Interviewer: How does a binder cover exposed leucine and isoleucine side chains when they lie among asparagines, a histidine and charged groups that need polar partners or water? That is the problem at this site on a Rhabditida protein, the Domain of unknown function DB domain-containing protein.

The target sequence is: MKACCARQTTADKECKKKFCGFNAINQNNILHFLNMCSPRNDTVRLMWDCASSKRDHVQCCKKKNVLPACMPYCQASHRTPIDYLNHLICLQNFNTIRDCFKDYLNGNPNIYGDQ

The starting minibinder, of 92 residues, is: PKMSERDIRRIIRRILIFAQVEFLRDVGSDHSHHHHHHDDDFSDRLDRRIENFTDFLTSQLMRFLRHNGIDTDEDDIKDEIRRLFDELRRQN

Designer: The binder meets that mixed surface with its first two helices. Every structure and binding outcome here is a computational prediction, not a measurement. Each trial makes substitutions in the best binder so far, the incumbent, and is compared with it.

Interviewer: What do F53K and F56S, both in helix 2, do together?

Designer: They bring a large predicted loss. Binder F53 lies against target L31, H32 and N35, and binder F56 against target L34, N35 and L85. The variant has no reliable placement on the target. A charged lysine and a small serine probably cannot replace that aromatic cover, though their effects are not separated here.

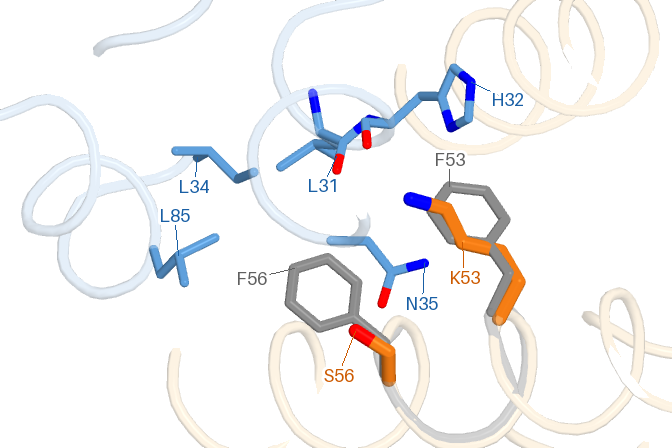
F53K and F56S overlaid on the earlier pose, with old side chains gray, new ones orange, and target L31, H32, L34, N35 and L85 blue. Only one of the repeated predictions is pictured each time, with dashes for its possible hydrogen bonds; the text goes by what most predictions agree on, which may be fewer bonds.

Interviewer: What about V27S, in helix 1?

Designer: It ranks far lower. Binder V27 has no consistent contact with the target, so contacts do not explain why the docking becomes uncertain. The valine may support the binder's own fold.

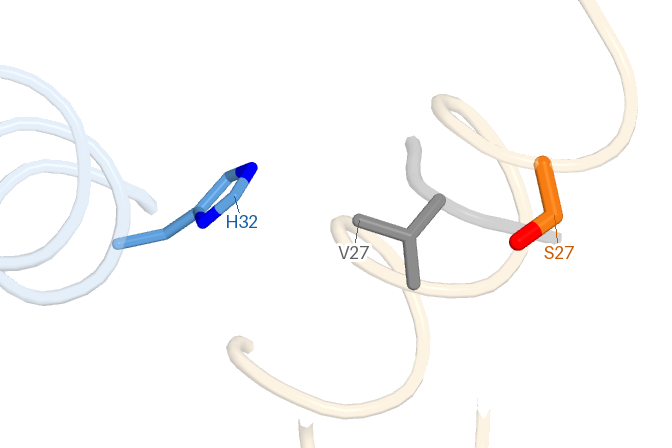
V27S overlaid on the earlier pose, with target H32.

Interviewer: And R63F with F64M, in helix 2?

Designer: That pair is predicted to bind more weakly. Binder R63 hydrogen-bonds to target N86, while binder F64 rests on target L88 and I89. Phenylalanine cannot make that hydrogen bond, and methionine replaces a flat ring with a flexible chain. Either change could explain why the variant's position is unresolved.

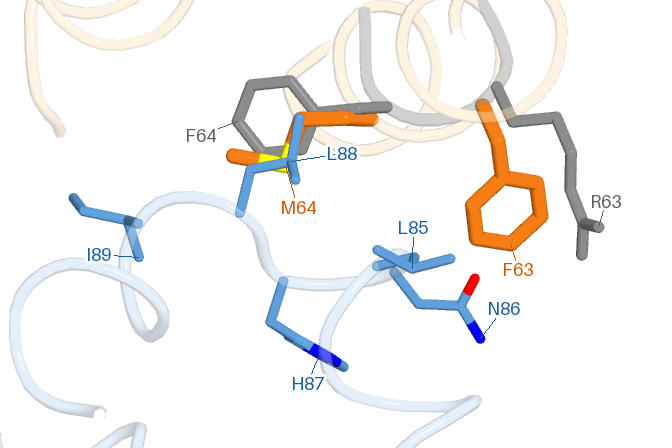
R63F and F64M, with target L85, N86, L88 and I89.

Interviewer: How does F56S fare alongside F64I?

Designer: It is predicted to bind much worse. The binder gives up the ring facing target L34, N35 and L85 and the one facing target L88 and I89, and no dependable complex emerges. Reduced nonpolar cover is a likely cause, but neither substitution can be singled out.

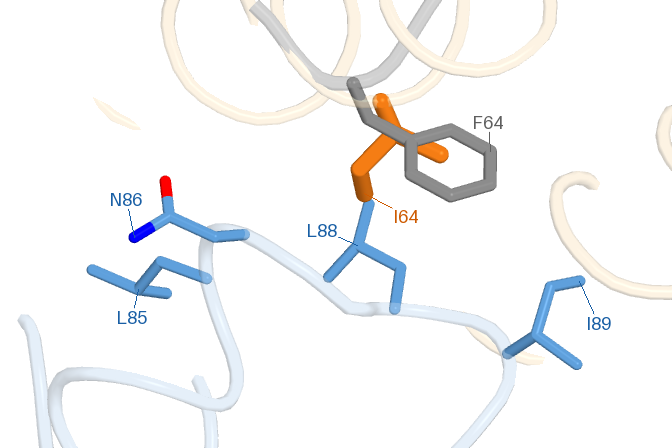
F64I overlaid on the earlier pose, with target L85, N86, L88 and I89.

Interviewer: Suppose F64M is paired with A19M, in helix 1?

Designer: The predicted loss is large. Binder A19 sits against target L31, where a long methionine may not fit, and the ring against target L88 and I89 goes too. The variant cannot be placed with confidence. F64M fares less badly with R63F, which casts suspicion on A19M without isolating it.

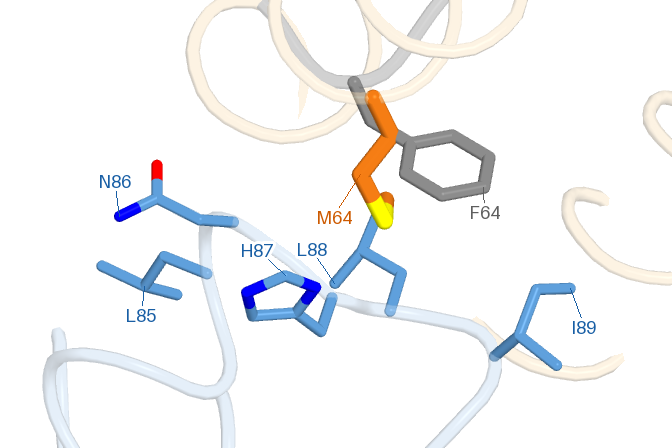
F64M overlaid on the earlier pose, with target L85, N86, L88 and I89.

Interviewer: What does F56I do by itself?

Designer: It ranks far below the incumbent. The contacts of binder F56 with target L34, N35 and L85 give way to an uncertain arrangement. Isoleucine is also hydrophobic, so that property alone is not enough. The position seems to need the reach and broad face of the phenyl ring.

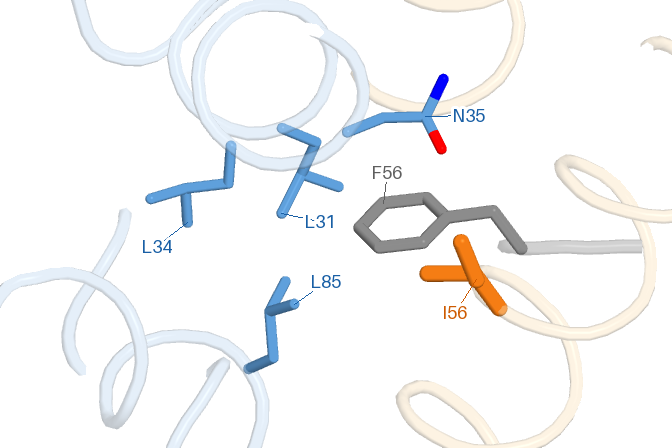
F56I, with target L31, L34, N35 and L85.

Interviewer: And Q60L, also in helix 2?

Designer: That is a predicted gain, and it becomes the incumbent. Binder Q60 touches only target L85, whereas leucine meets target L31, L85 and L88. Binder F56 also picks up target L31. Some contacts lapse: binder I12 with target L88, binder I15 with target L91, and binder F64 with target I89. Replacing a polar amide with hydrocarbon amid the target's leucines apparently outweighs those losses.

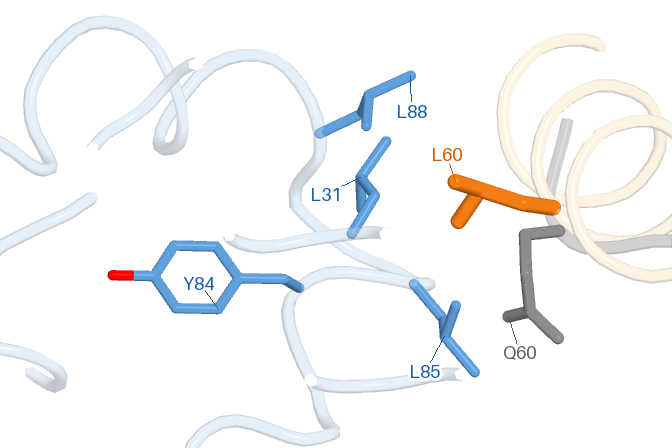
Q60L, with target L31, Y84, L85 and L88.

Interviewer: Further along that helix, what comes of N68H?

Designer: The ranking is about the same, so the incumbent stays. Neither asparagine nor histidine keeps a contact with the target here, which probably leaves the interface indifferent to the swap.

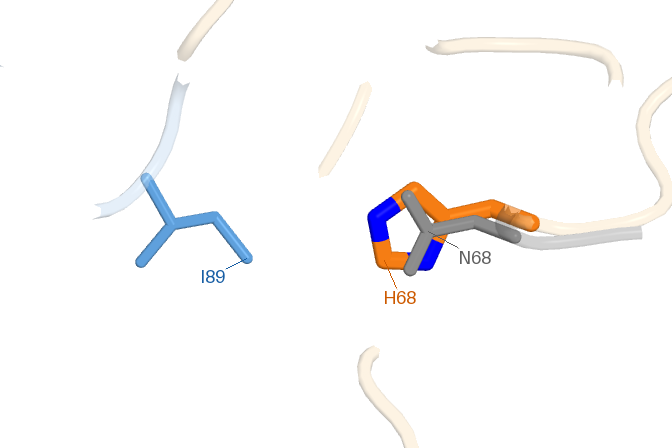
N68H, with target I89.

Interviewer: How about D26W in helix 1, together with F56H?

Designer: The variant is predicted to bind far more weakly. Binder D26 forms a salt bridge with target K18 and a hydrogen bond to target H32, and tryptophan removes the charge while adding bulk. Histidine puts a smaller, more polar ring where binder F56 covers target L31, L34, N35 and L85. Either could be costly, and there is no trustworthy new arrangement to inspect.

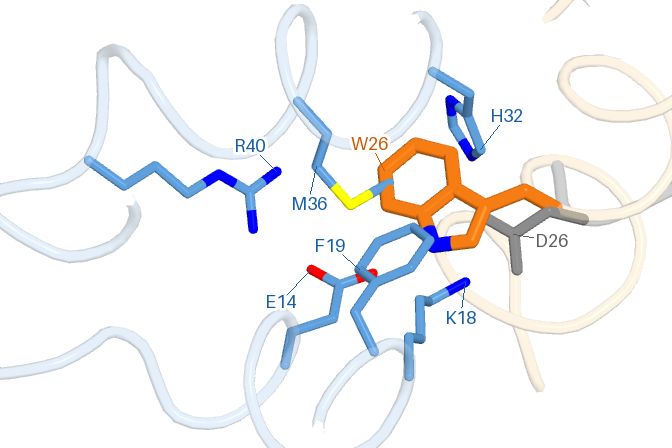
D26W overlaid on the earlier pose, with target E14, K18, H32 and M36.

Interviewer: What happens with I12Q and F18I, both in helix 1?

Designer: Predicted binding is essentially unchanged, and neither is kept. Binder position 12 has no lasting target contact in either the incumbent or the variant. At binder position 18, isoleucine touches target N28 as phenylalanine does, so this ring appears dispensable.

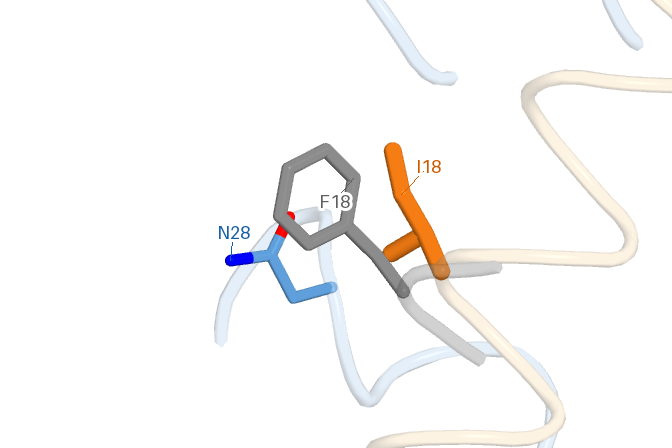
F18I, with target N28.

Interviewer: And R49H in helix 2, with F85L in helix 3?

Designer: Together they give a large predicted loss. Binder R49 only grazes target M36, and binder F85 has no regular target partner, so the contacts offer little explanation for the uncertain docking that follows. Disturbed packing within the binder is one possibility.

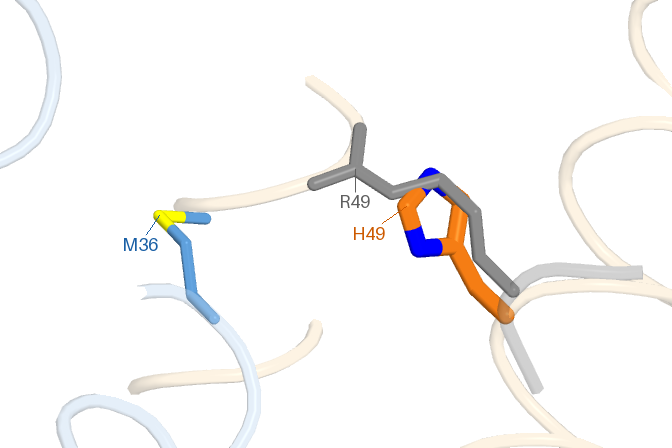
R49H overlaid on the earlier pose, with target M36.

Interviewer: What of M3Y, in the loop at the binder's N terminus, combined with A19S?

Designer: This ranks higher, and both substitutions join the incumbent. Tyrosine lies against target I89 as methionine does, perhaps offering a broader, stiffer surface. Where binder A19 presses on target L31, serine only brushes target N28 and L31. It stays small, and its hydroxyl may suit that partly polar spot. The contacts do not clearly account for the gain, and neither substitution can take the credit alone.

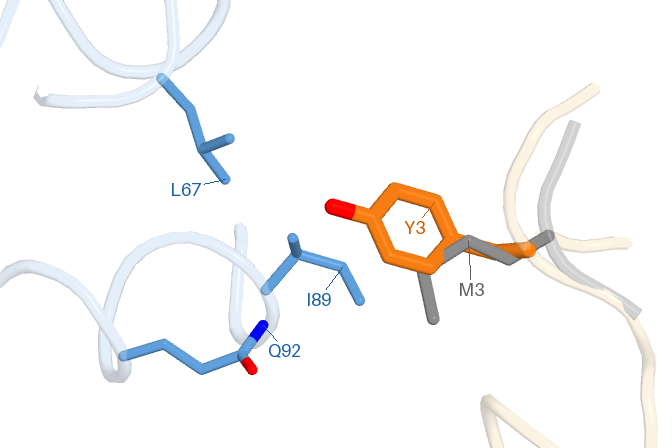
M3Y, with target L67, I89 and Q92.

Interviewer: How do I11L and E22A, in helix 1, turn out?

Designer: The variant is predicted to bind more tightly, so both are carried forward. Leucine keeps the isoleucine's contacts with target I89 and Q92. Binder E22 touches target N28 and N29, while alanine retains only N29. Alanine favors a helix and may avoid the cost of partly burying a charge that has no salt bridge to the target. Leucine also favors a helix more than isoleucine does, so either could contribute.

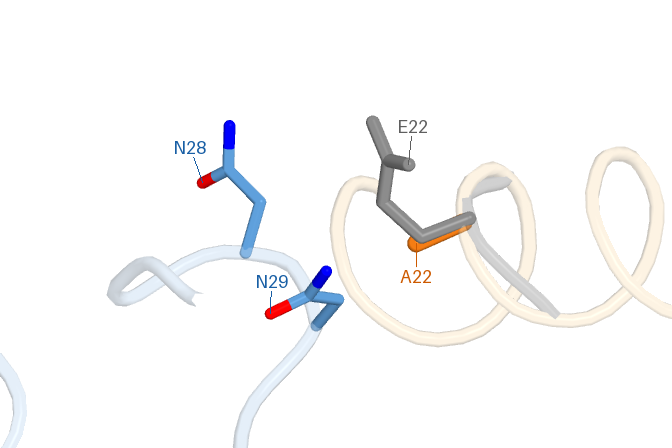
E22A, with target N28 and N29.

Interviewer: What does F23M do, one position along?

Designer: It ranks level with the incumbent and is not adopted. Methionine preserves the contact of binder F23 with target H32, so a flexible nonpolar chain seems to serve as well as a ring. Binder S19 settles against target L31 and binder F64 regains target I89, without a clear benefit.

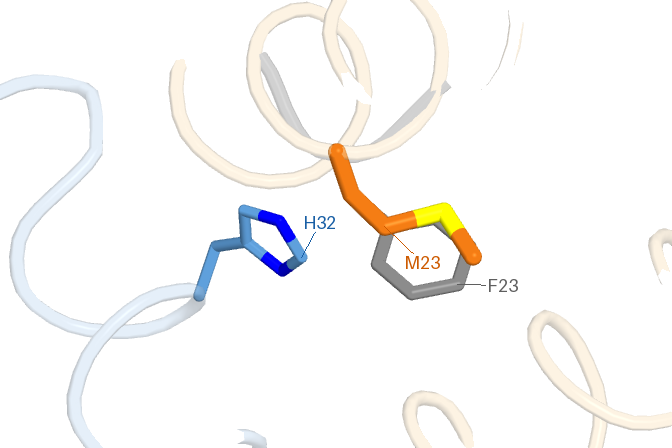
F23M, with target H32.

Interviewer: And if F23M comes with L60V?

Designer: Then the design is predicted to bind much worse. Binder L60 spans target L31, L85 and L88, whereas the variant finds no convincing fit. Since F23M alone is neutral and keeps its contact with target H32, L60V is the likely cause. Valine is shorter than both leucine and the original glutamine, and branches next to the backbone, so it may fail to reach the target's leucines.

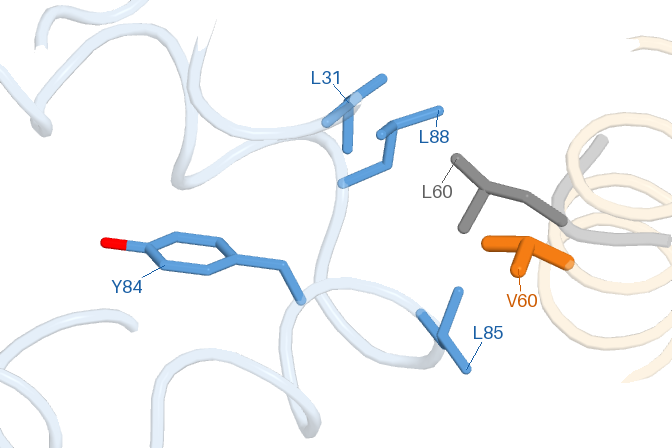
L60V overlaid on the earlier pose, with target L31, Y84, L85 and L88.

Interviewer: Where does F18N with N68H land?

Designer: About even, leaving the incumbent in place. The new asparagine still touches target N28 and adds a hydrogen bond to it, while binder F64 picks up target I89. Binder H68 stays out of steady contact. The new bond may merely repay the bonds to water that the amides give up.

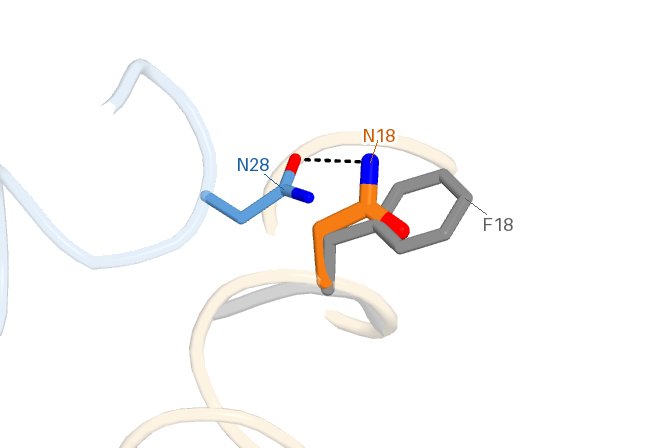
F18N, with target N28.

Interviewer: What about N68F?

Designer: There is no appreciable predicted change, and it is not kept. Like asparagine and histidine, phenylalanine finds no stable partner on the target from here. Extra hydrophobic surface seems to offer nothing when it has nothing to cover.

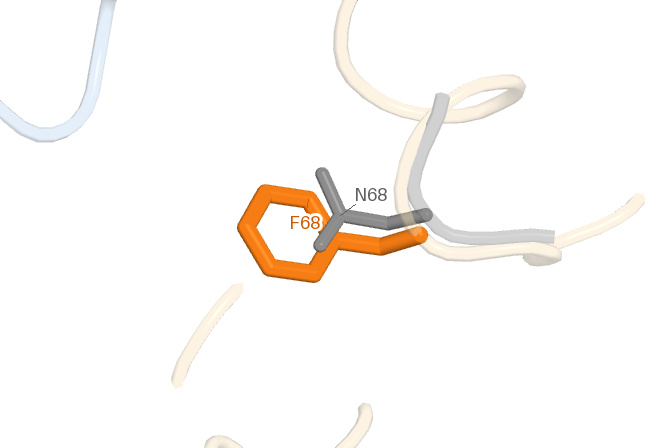
N68F, with no target residue near enough to be drawn.

Interviewer: How do F18N and F23M behave together?

Designer: They are predicted to bind about as well as the incumbent, which stays. Binder N18 touches and hydrogen-bonds to target N28, and binder M23 takes over the ring's contact with target H32. Binder S19 and F64 gain target L31 and I89, respectively. Both rings appear replaceable at once, and again added contacts do not lift the ranking.

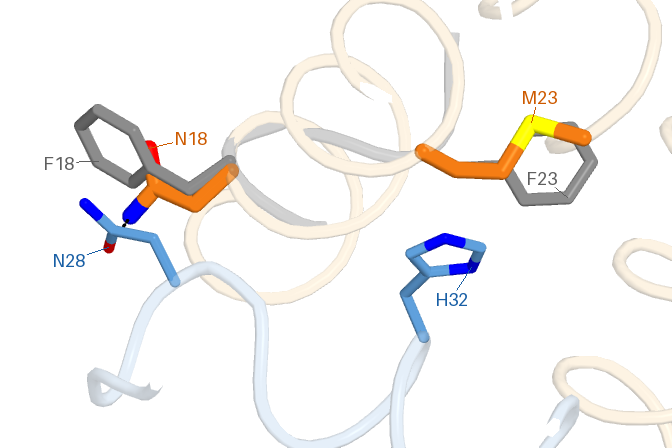
F18N and F23M, with target N28 and H32.

Interviewer: And A22R?

Designer: It ranks far lower. Binder A22 fits against target N29, and with arginine the binder's placement becomes unreliable. Arginine may crowd this spot or bring a positive charge that it cannot accommodate. Glutamate allows a defined complex in earlier designs, so simply being larger than alanine is probably not the whole explanation.

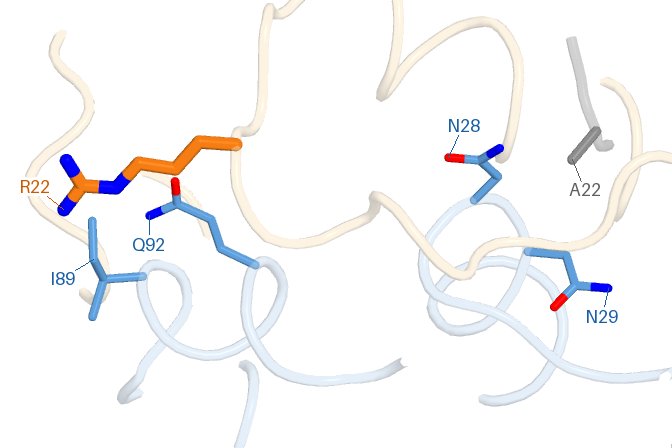
A22R overlaid on the earlier pose, with target N28, N29, I89 and Q92.

Interviewer: Which design comes out best overall?

Designer: The one carrying M3Y, I11L, A19S, E22A and Q60L. It ranks far higher than the start, and its interface is predicted with confidence.

Its sequence is: PKYSERDIRRLIRRILIFSQVAFLRDVGSDHSHHHHHHDDDFSDRLDRRIENFTDFLTSLLMRFLRHNGIDTDEDDIKDEIRRLFDELRRQN

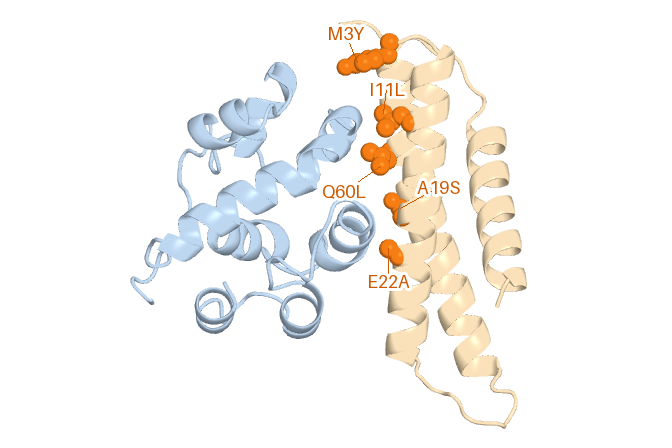
The whole final complex, with the target pale blue, the binder pale orange and the side chains that differ from the start as orange spheres.

Interviewer: So what does this target want from a binder?

Designer: The predictions favor a well-fitted hydrophobic face on helix 2, with binder F53, F56, L60 and F64 covering target L31, L34, L85 and L88. The evidence is clearest for phenylalanine at 56 and leucine at 60, where isoleucine and valine, respectively, are poor replacements. Support for the rings at 53 and 64 comes only from paired substitutions. Nearby, binder Y3 and L11 cover target I89, and binder I15 meets target L88 and L91.

Polar partners border that face in the model. Binder D26 pairs with target K18 and H32, and binder D30 also forms a salt bridge with target K18, though close to the like charge of target E14. Binder R14 and N52 hydrogen-bond to target Q92 and N35, respectively. None of these is tested alone.

On the binder's helix 1, the predictions favor small residues at 19 and 22, while 18 accepts isoleucine or asparagine and 23 accepts methionine. Binder position 68 makes little difference. They disfavor arginine at 22, and probably methionine at 19. They also favor keeping binder V27, and R49 and F85 as a pair, since changing residues with little or no target contact can still bring a large predicted loss.